User: The target is a WXG repeat protein from Pseudonocardiaceae: MDLTGNSGVDDTPAELAARAEEAARALYLRTSSTVDADSLASAGEMHEVLGSLKLVVESITRCLPELGIWLEERLWTGTLGGSTPAAAGYDELTESIFEVTSALSRAHRMSSALGRELQVAQAASVDLAKQ

The starting nanobody, numbered sequentially along its chain, is: DVQLVESGGGLVQPGGSLRLSCVASGFKFGRHFVGWVRQAPGKGLEWVSDILFLGRTRYADSVKGRFAISRDNAKNTLYLQMNRLKPEDTAVYYCARHSGGGGGGRTSGYKIAGQGTQVTVSS

Co-folded model of the target and the binder:
């Protein structure tokens, strides 16, 4: 029996986030100097990794506002629990959602800045990759 | 007590502009969805516009492109800039706080607390 389980071309957002975490953790392990002194094969590979990390951060940066919008819409419509009414009262939900959306807004600004710095690092590495 | 005090209405010719203000007190203004509803003569309340936590703004189709909502959380004040006014915009305008009850219907859980401000658009 094939146990690959490749049935979902439409993974859920939670499943996608979990796979991103796993890949990021694997990257940390593969680049750890305490594991392998030659973790990166070349300056060309460094340039490529920086480029991919920049793209990852850009995608995260685009996600964060959408999570906030989803929360605002669900508070506005009263559908936060889907078809099940929320247990908390409206004022309690409003306070919680305000705190989450405020943190997501700050995270969005920080993620944007991180993306810009990764672009700087990648651009600065371009001459190394030509060697 | 929740208080919402509207001002800035008046008589204006078609094509004119007005800026409404609403000063809020008695609740954490920046932590609620707030907006404008209006009541034309002989009609029920109709949702006009709101502004959400992150500054996202929404508008009824009848006013989109002509009205602009904004808020100043430091002054606990909500604004509605109304441009290119039409006779059908004639109404009492109320600011309102969202109190729950879902997003259906034209007032979608927005509750008024003030006396409103009259906007009359006529030649």
């Amino acid at each position: 029996m094939d146990l690959t389980g490749n049935s979902g071309v439409d993974d859920t957002p939670a499943e996608l986030a979990a796979r991103a975490e796993e890949a990021a953790r694997a990257l940390y392990l593969r680049t750890s100097s305490t594991v392998d002194a030659d973790s990166l094969a070349s300056a060309g590979e460094m340039h490529e990794v920086l480029g991919s990390l920049k793209l990852v951060v850009e995608s995260i940066t685009r996600c964060l506002p959408e999570l906030g919008i989803w929360l605002e819409e669900r508070l506005w419509t009263g559908t936060l629990g889907g078809s099940t009414p929320a247990a908390a009262g409206y004022d309690e939900l409003t306070e919680s959602i305000f705190e989450v959306t405020s943190a997501l807004s700050r995270a969005h600004r920080m993620s944007s800045a991180l993306g810009r710095e990764l672009q700087v690092a990648q651009a600065a590495s371009v001459d190394l990759a030509k060697q | 007590d929740v208080q919402l005090v509207e001002s800035g209405g008046g008589l204006v010719q078609p094509g004119g502009s007005l800026r409404l203000s609403c000063v809020a007190s008695g609740f954490k203004f920046g932590r609620h969805f707030v907006g404008w509803v209006r009541q034309a003569p002989g009609k029920g309340l109709e949702w006009v516009s709101d502004i959400l936590f992150l500054g996202r703004t929404r508008y009824a189709d009848s006013v989109k492109g002509r009205f602009a909502i904004s808020r100043d959380n430091a002054k606990n004040t909500l604004y509605l800039q109304m441009n290119r006014l039409k006779p059908e915009d004639t109404a009492v305008y109320y600011c309102a706080r969202h109190s729950g009850g879902g997003g259906g219907g034209r007032t979608s859980g927005y509750k008024i607390a003030g006396q409103g401000t009259q906007v009359t658009v006529s030649s």

Model: All structures and binding outcomes here are computed predictions, not assay measurements.

User: Is S99A in the binder a gain-of-affinity replacement?

Model: No, predicted affinity is about the same. Serine only grazes the target's Y90, and so does alanine, which suggests that the hydroxyl contributes little. The starting design remains the current lead.

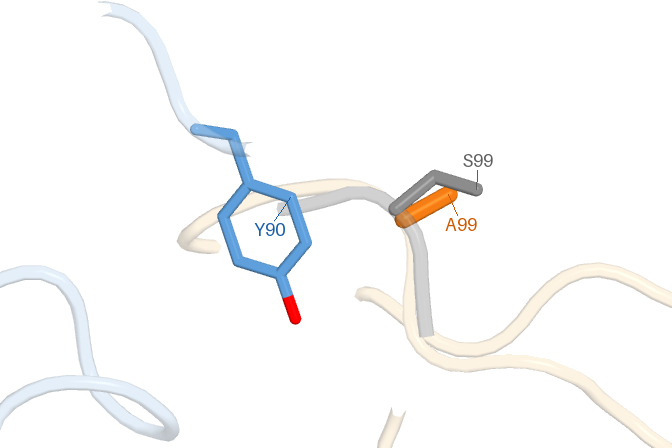
S99A beside target Y90, with the old side chain in gray, the new one in orange and the target in blue. Throughout, dashed lines are the polar contacts of just the one model drawn; the discussion ignores those that don't recur across predictions.

User: Does L54N+R58I+S99M+G103S reduce how well the binder holds onto the target?

Model: Yes, the predicted hold is reduced, so the current lead stays. In the lead, binder L54 rests against target T101 and hydrogen-bonds through its backbone to E72, while binder R58 forms a salt bridge with target E73 and lies against W76. Binder S99 and G103 make only marginal contact. The variant cannot be placed reliably, so its contacts are unknown. Losing a nonpolar contact and a charge pair could matter, but no single replacement can be blamed.

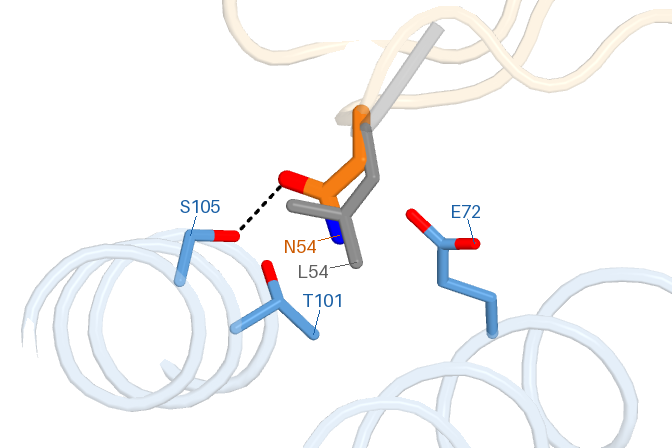
L54N with target E72, T101 and S105.

User: Does L52F weaken the interaction between the binder and the target?

Model: No, the modelled interaction tightens, and L52F joins the current lead. Both leucine and phenylalanine sit against target E72, and binder F53 loses its backbone hydrogen bond to that residue. The broader ring may fill the space beside the target helix better, though the contacts alone do not explain the gain.

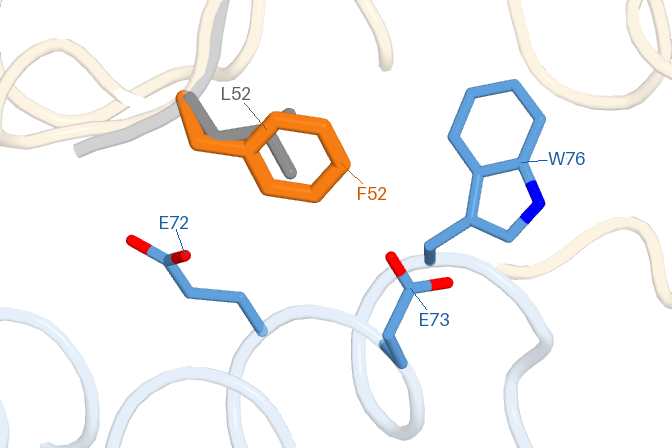
L52F with target E72, E73 and W76.

User: Does F29L bring a gain in affinity?

Model: No, computed affinity is essentially unchanged. Neither side chain makes lasting contact with the target. Elsewhere, binder W47 and D50 settle against target W76, with D50 adding a hydrogen bond, while binder K28 and R31 lose their salt bridges to target E95. These shifts may offset each other, and the current lead is kept.

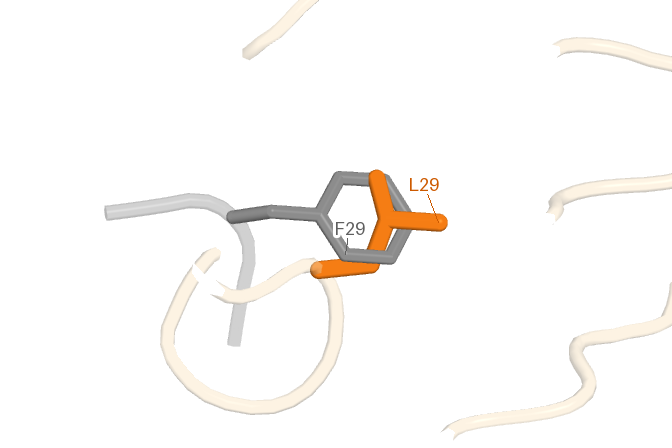
F29L, with no target residue near enough to be drawn.

User: Does R106A loosen the binder's hold?

Model: No, the predicted hold is unaffected. Arginine only brushes target W76, and alanine has no consistent contact, so the long charged side chain seems dispensable. Binder S108 gains a backbone hydrogen bond to target W76 without evident benefit. The replacement is not carried forward.

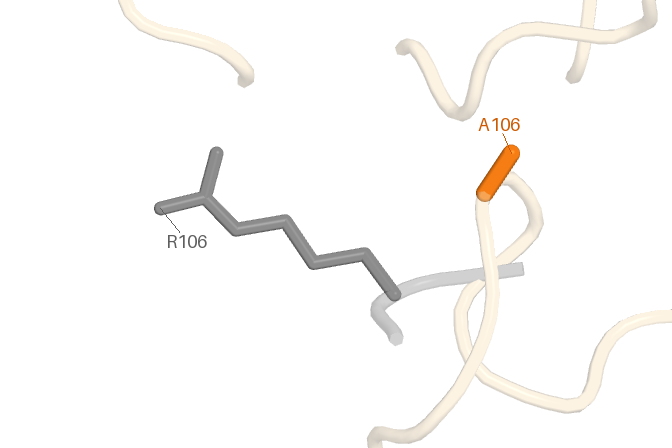
R106A, with the old binder laid onto the new pose and no target residue close enough to show.

User: Does G30I+F53N+L54W+G101E weaken the interaction?

Model: Yes, it greatly weakens the predicted interaction, and the current lead stands. Beforehand, binder F53 nestles among target L75, T94, I97 and F98, binder L54 meets target T101, and the two glycines hardly reach the target. No dependable bound arrangement emerges afterwards. A small polar asparagine is plausibly a poor match for that largely nonpolar patch, but this round cannot separate its effect from the others.

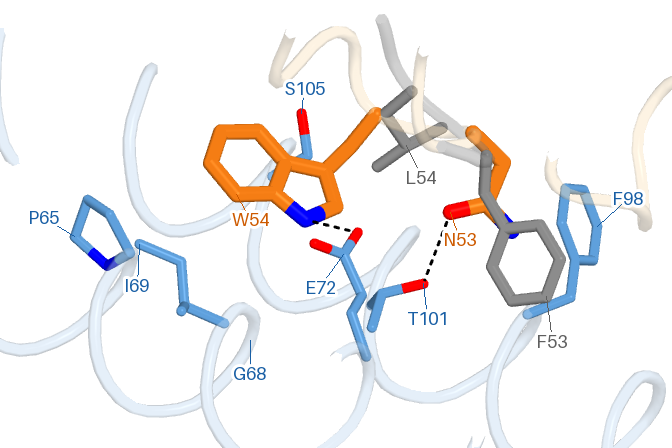
L54W+F53N with target residues including E72, F98, T101 and S105.

User: Is R31G a gain-of-affinity replacement?

Model: No, it sharply reduces predicted affinity, so R31 stays. The arginine lies against target E95 and F98 and forms a salt bridge with E95. With glycine, the binder has no trustworthy placement. The salt bridge also disappears in the F29L round at no net cost, so charge pairing may be only part of the reason. Glycine also removes the side chain that covers target F98 and may make the binder loop too flexible.

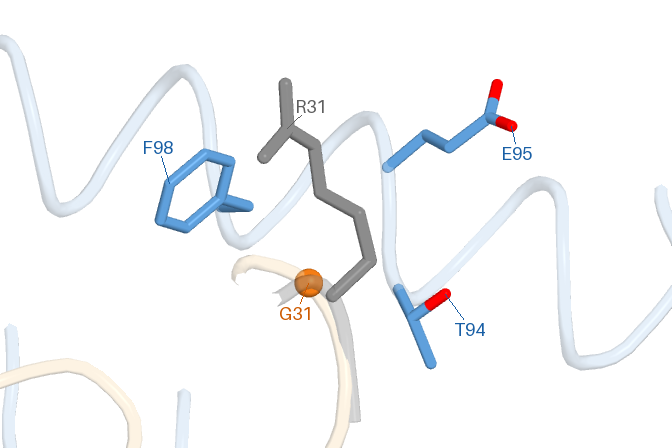
R31G with target T94, E95 and F98.

User: Does R58K reduce how well the binder holds on?

Model: No, the modelled hold becomes firmer, and R58K enters the current lead alongside L52F. Lysine keeps arginine's salt bridge to target E73 and its contact with W76. Binder W47 and D50 now meet that tryptophan, D50 with a hydrogen bond, while binder Y110 loses contact with it and binder L54 leaves target T101. The slimmer cation may let its neighbours fit better, but the same W47 and D50 contacts appear with F29L without a gain, so that explanation is tentative.

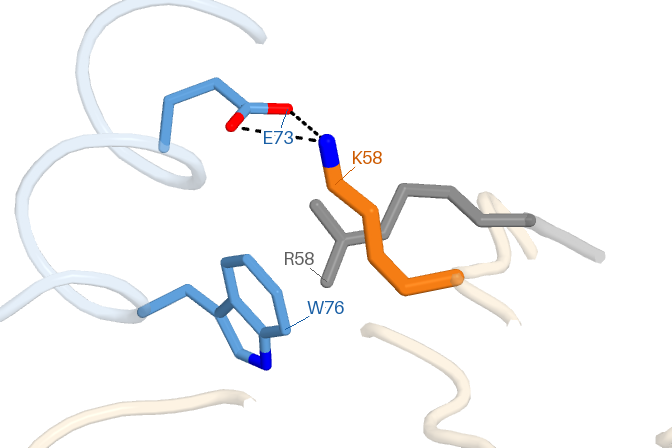
R58K with target E73 and W76.

User: Does F29L+G30E+F33I+R106T weaken the interaction?

Model: No, the computed interaction tightens, and all four pass into the current lead. Binder I33 keeps phenylalanine's contacts with target L75 and W76 but drops the one with E72. Binder position 29 still has no stable contact, position 30 still skims target F98, and position 106 gives up a faint touch on target T77.

Nearby, binder F53 now leans on target E72 and regains its backbone hydrogen bond there, binder L54 reaches target S105, and binder D50 sits less closely against target W76. A smaller nonpolar residue at 33 might make room for the neighbouring loop, but the credit belongs to the set. F29L alone is neutral in an earlier lead.

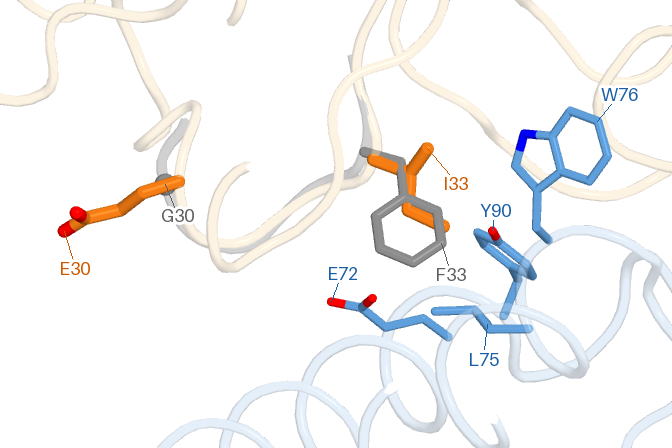
F33I+G30E with target E72, L75, W76 and Y90.

User: Is I33Y a gain-of-affinity replacement?

Model: No, it reduces predicted affinity, and the current lead keeps I33. Tyrosine retains the contacts with target L75 and W76, reaches E72 and hydrogen-bonds to its backbone. Binder L54 gains a backbone hydrogen bond to target E72, and binder R97 a salt bridge to target D91. However, binder F53 and R56 no longer press against target E72 and E73 respectively, and binder Y110 loses its hydrogen bond to target W76. The bulky ring may disturb its neighbours more than the new bonds repay.

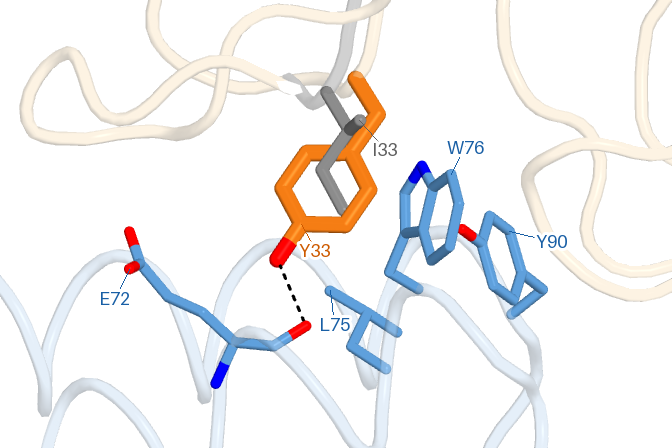
I33Y with target E72, L75, W76 and Y90.

User: Does F53D reduce the binder's hold on the target?

Model: Yes, the predicted hold is greatly reduced. Phenylalanine contacts target E72, L75, T94, I97 and F98, with a backbone hydrogen bond to E72. Aspartate keeps the F98 contact and hydrogen-bonds to target T101, but puts its negative charge near that of E72. Leaving most of the nonpolar patch uncovered while adding repulsion probably explains the drop. The current lead retains F53.

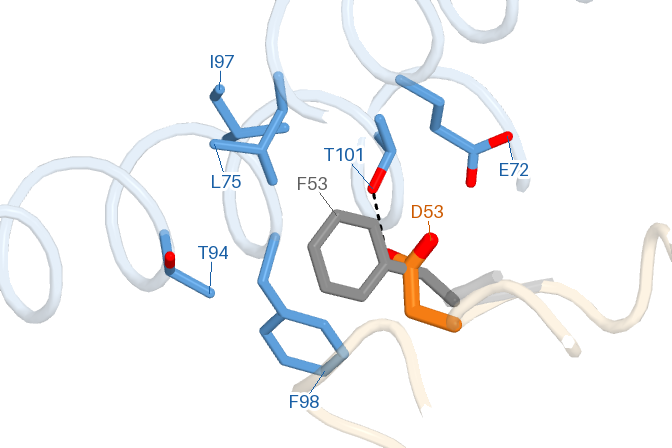
F53D with target E72, L75, T94, I97, F98 and T101.

User: Does I33V+F53H+H98V+G101D weaken the interaction?

Model: Yes, the modelled interaction is far weaker, and none of these is kept. Binder V33 scarcely reaches target L75 and W76, where isoleucine fits closely. Binder H53 retains only target F98 from phenylalanine's partners. Binder H98 lies against target W76 and Y90 and hydrogen-bonds to Y90, whereas valine just grazes both. Position 101 stays at the fringe of target A87. Contact thins in several places at once, which likely accounts for the loss without singling out a replacement.

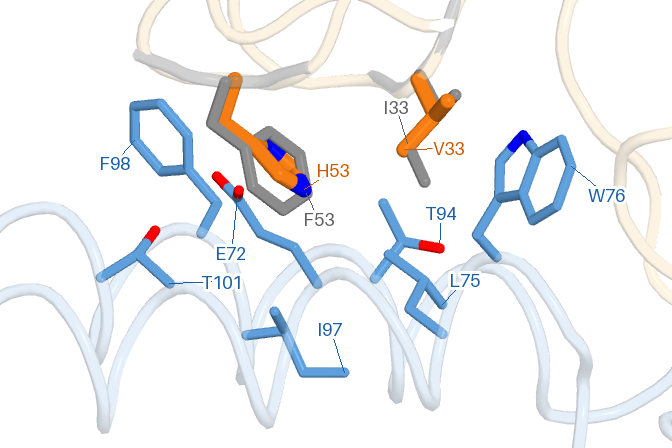
F53H+I33V with target residues including L75, W76, I97 and F98.

User: Does R31K+I33Y+H98A+Y110I bring a gain in affinity?

Model: No, computed affinity falls steeply, leaving the current lead in place. Binder K31 still meets target F98 but lacks the salt bridge to E95. Binder A98 touches target Y90, without histidine's hydrogen bond or its contact with W76. Binder I110 loses tyrosine's hydrogen bond to target W76, while binder Y33 keeps target L75 and W76 and bonds to the E72 backbone. I33Y is already unfavorable alone, and the missing polar links may deepen the loss.

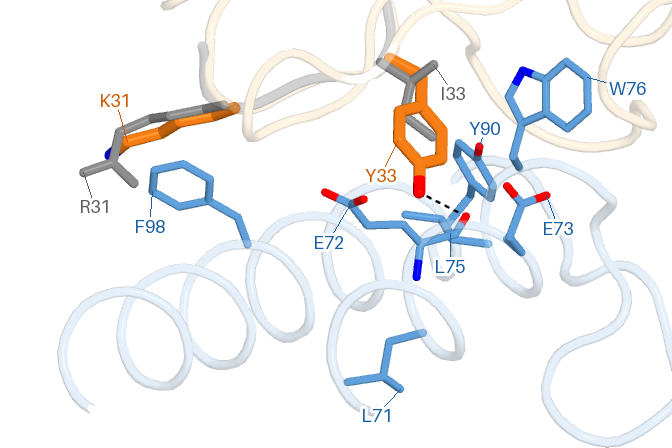
I33Y+R31K with target residues including E72, L75, W76 and F98.

User: Does I33S loosen the hold?

Model: Yes, the expected hold is much looser, so I33 stays. Serine loses target L75 and hardly reaches W76, and binder F53 loses its backbone hydrogen bond to target E72. New contacts from binder D50 to target W76 and binder L54 to target T101 do not compensate. Together with the tyrosine result, this suggests that position 33 needs enough nonpolar bulk to fill the gap without crowding it.

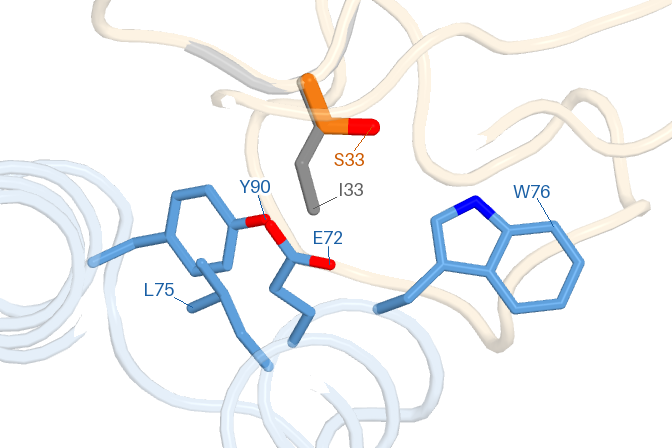
I33S with target E72, L75, W76 and Y90.

User: Does D50Y weaken the interaction?

Model: Yes, it weakens the predicted interaction and is not adopted. Aspartate hydrogen-bonds to target W76, whereas tyrosine simply rests against it. Binder Y110 also loses its hydrogen bond to that tryptophan, as does the backbone of binder G104. The larger ring seems to disrupt a polar network that surface contact cannot replace.

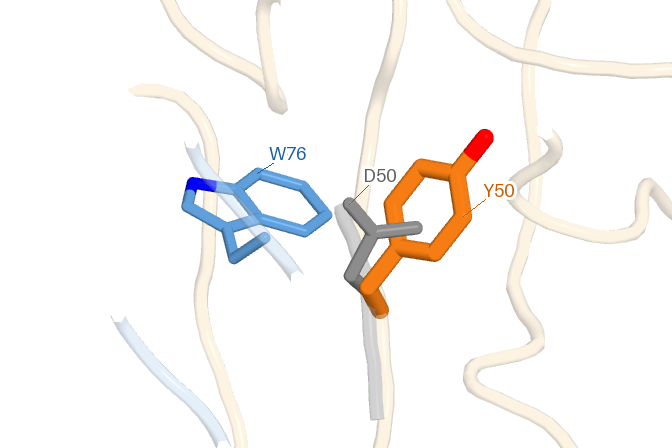
D50Y with target W76.

User: Which design comes out best overall?

Model: The one carrying F29L+G30E+F33I+L52F+R58K+R106T is predicted to bind far better than the start, with moderate confidence in its modelled interface: DVQLVESGGGLVQPGGSLRLSCVASGFKLERHIVGWVRQAPGKGLEWVSDIFFLGRTKYADSVKGRFAISRDNAKNTLYLQMNRLKPEDTAVYYCARHSGGGGGGTTSGYKIAGQGTQVTVSS

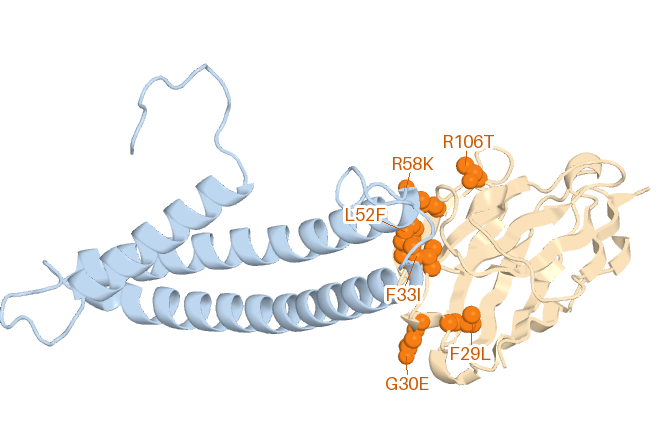
The whole final complex, with the target in pale blue, the binder in pale orange and side chains that differ from the start as orange spheres.

User: What does this target want from a binder?

Model: The predictions favor a nonpolar core, with binder F53 covering target L75, T94, I97 and F98, aromatic F52 against target E72 and W76, and medium-sized I33 against target L75 and W76. They favor positive side chains facing the acidic residues: binder R31 for target E95, binder R56 for target E72 and E73, and lysine over arginine at binder 58 for target E73.

Target W76 is a hub, enclosed by binder W47, K58 and H98 and hydrogen-bonded by binder D50, Y110 and the G104 backbone. Binder H98 also bonds to target Y90, and binder L54 rests on target S105. Of these, W47, L54, R56, H98, G104 and Y110 are never replaced alone, so their importance is inferred.

Binder positions 29, 99 and 106 appear tolerant of the single replacements tried. The predictions argue against glycine at 31, serine or tyrosine at 33, tyrosine at 50, and aspartate, or probably other polar residues, at 53.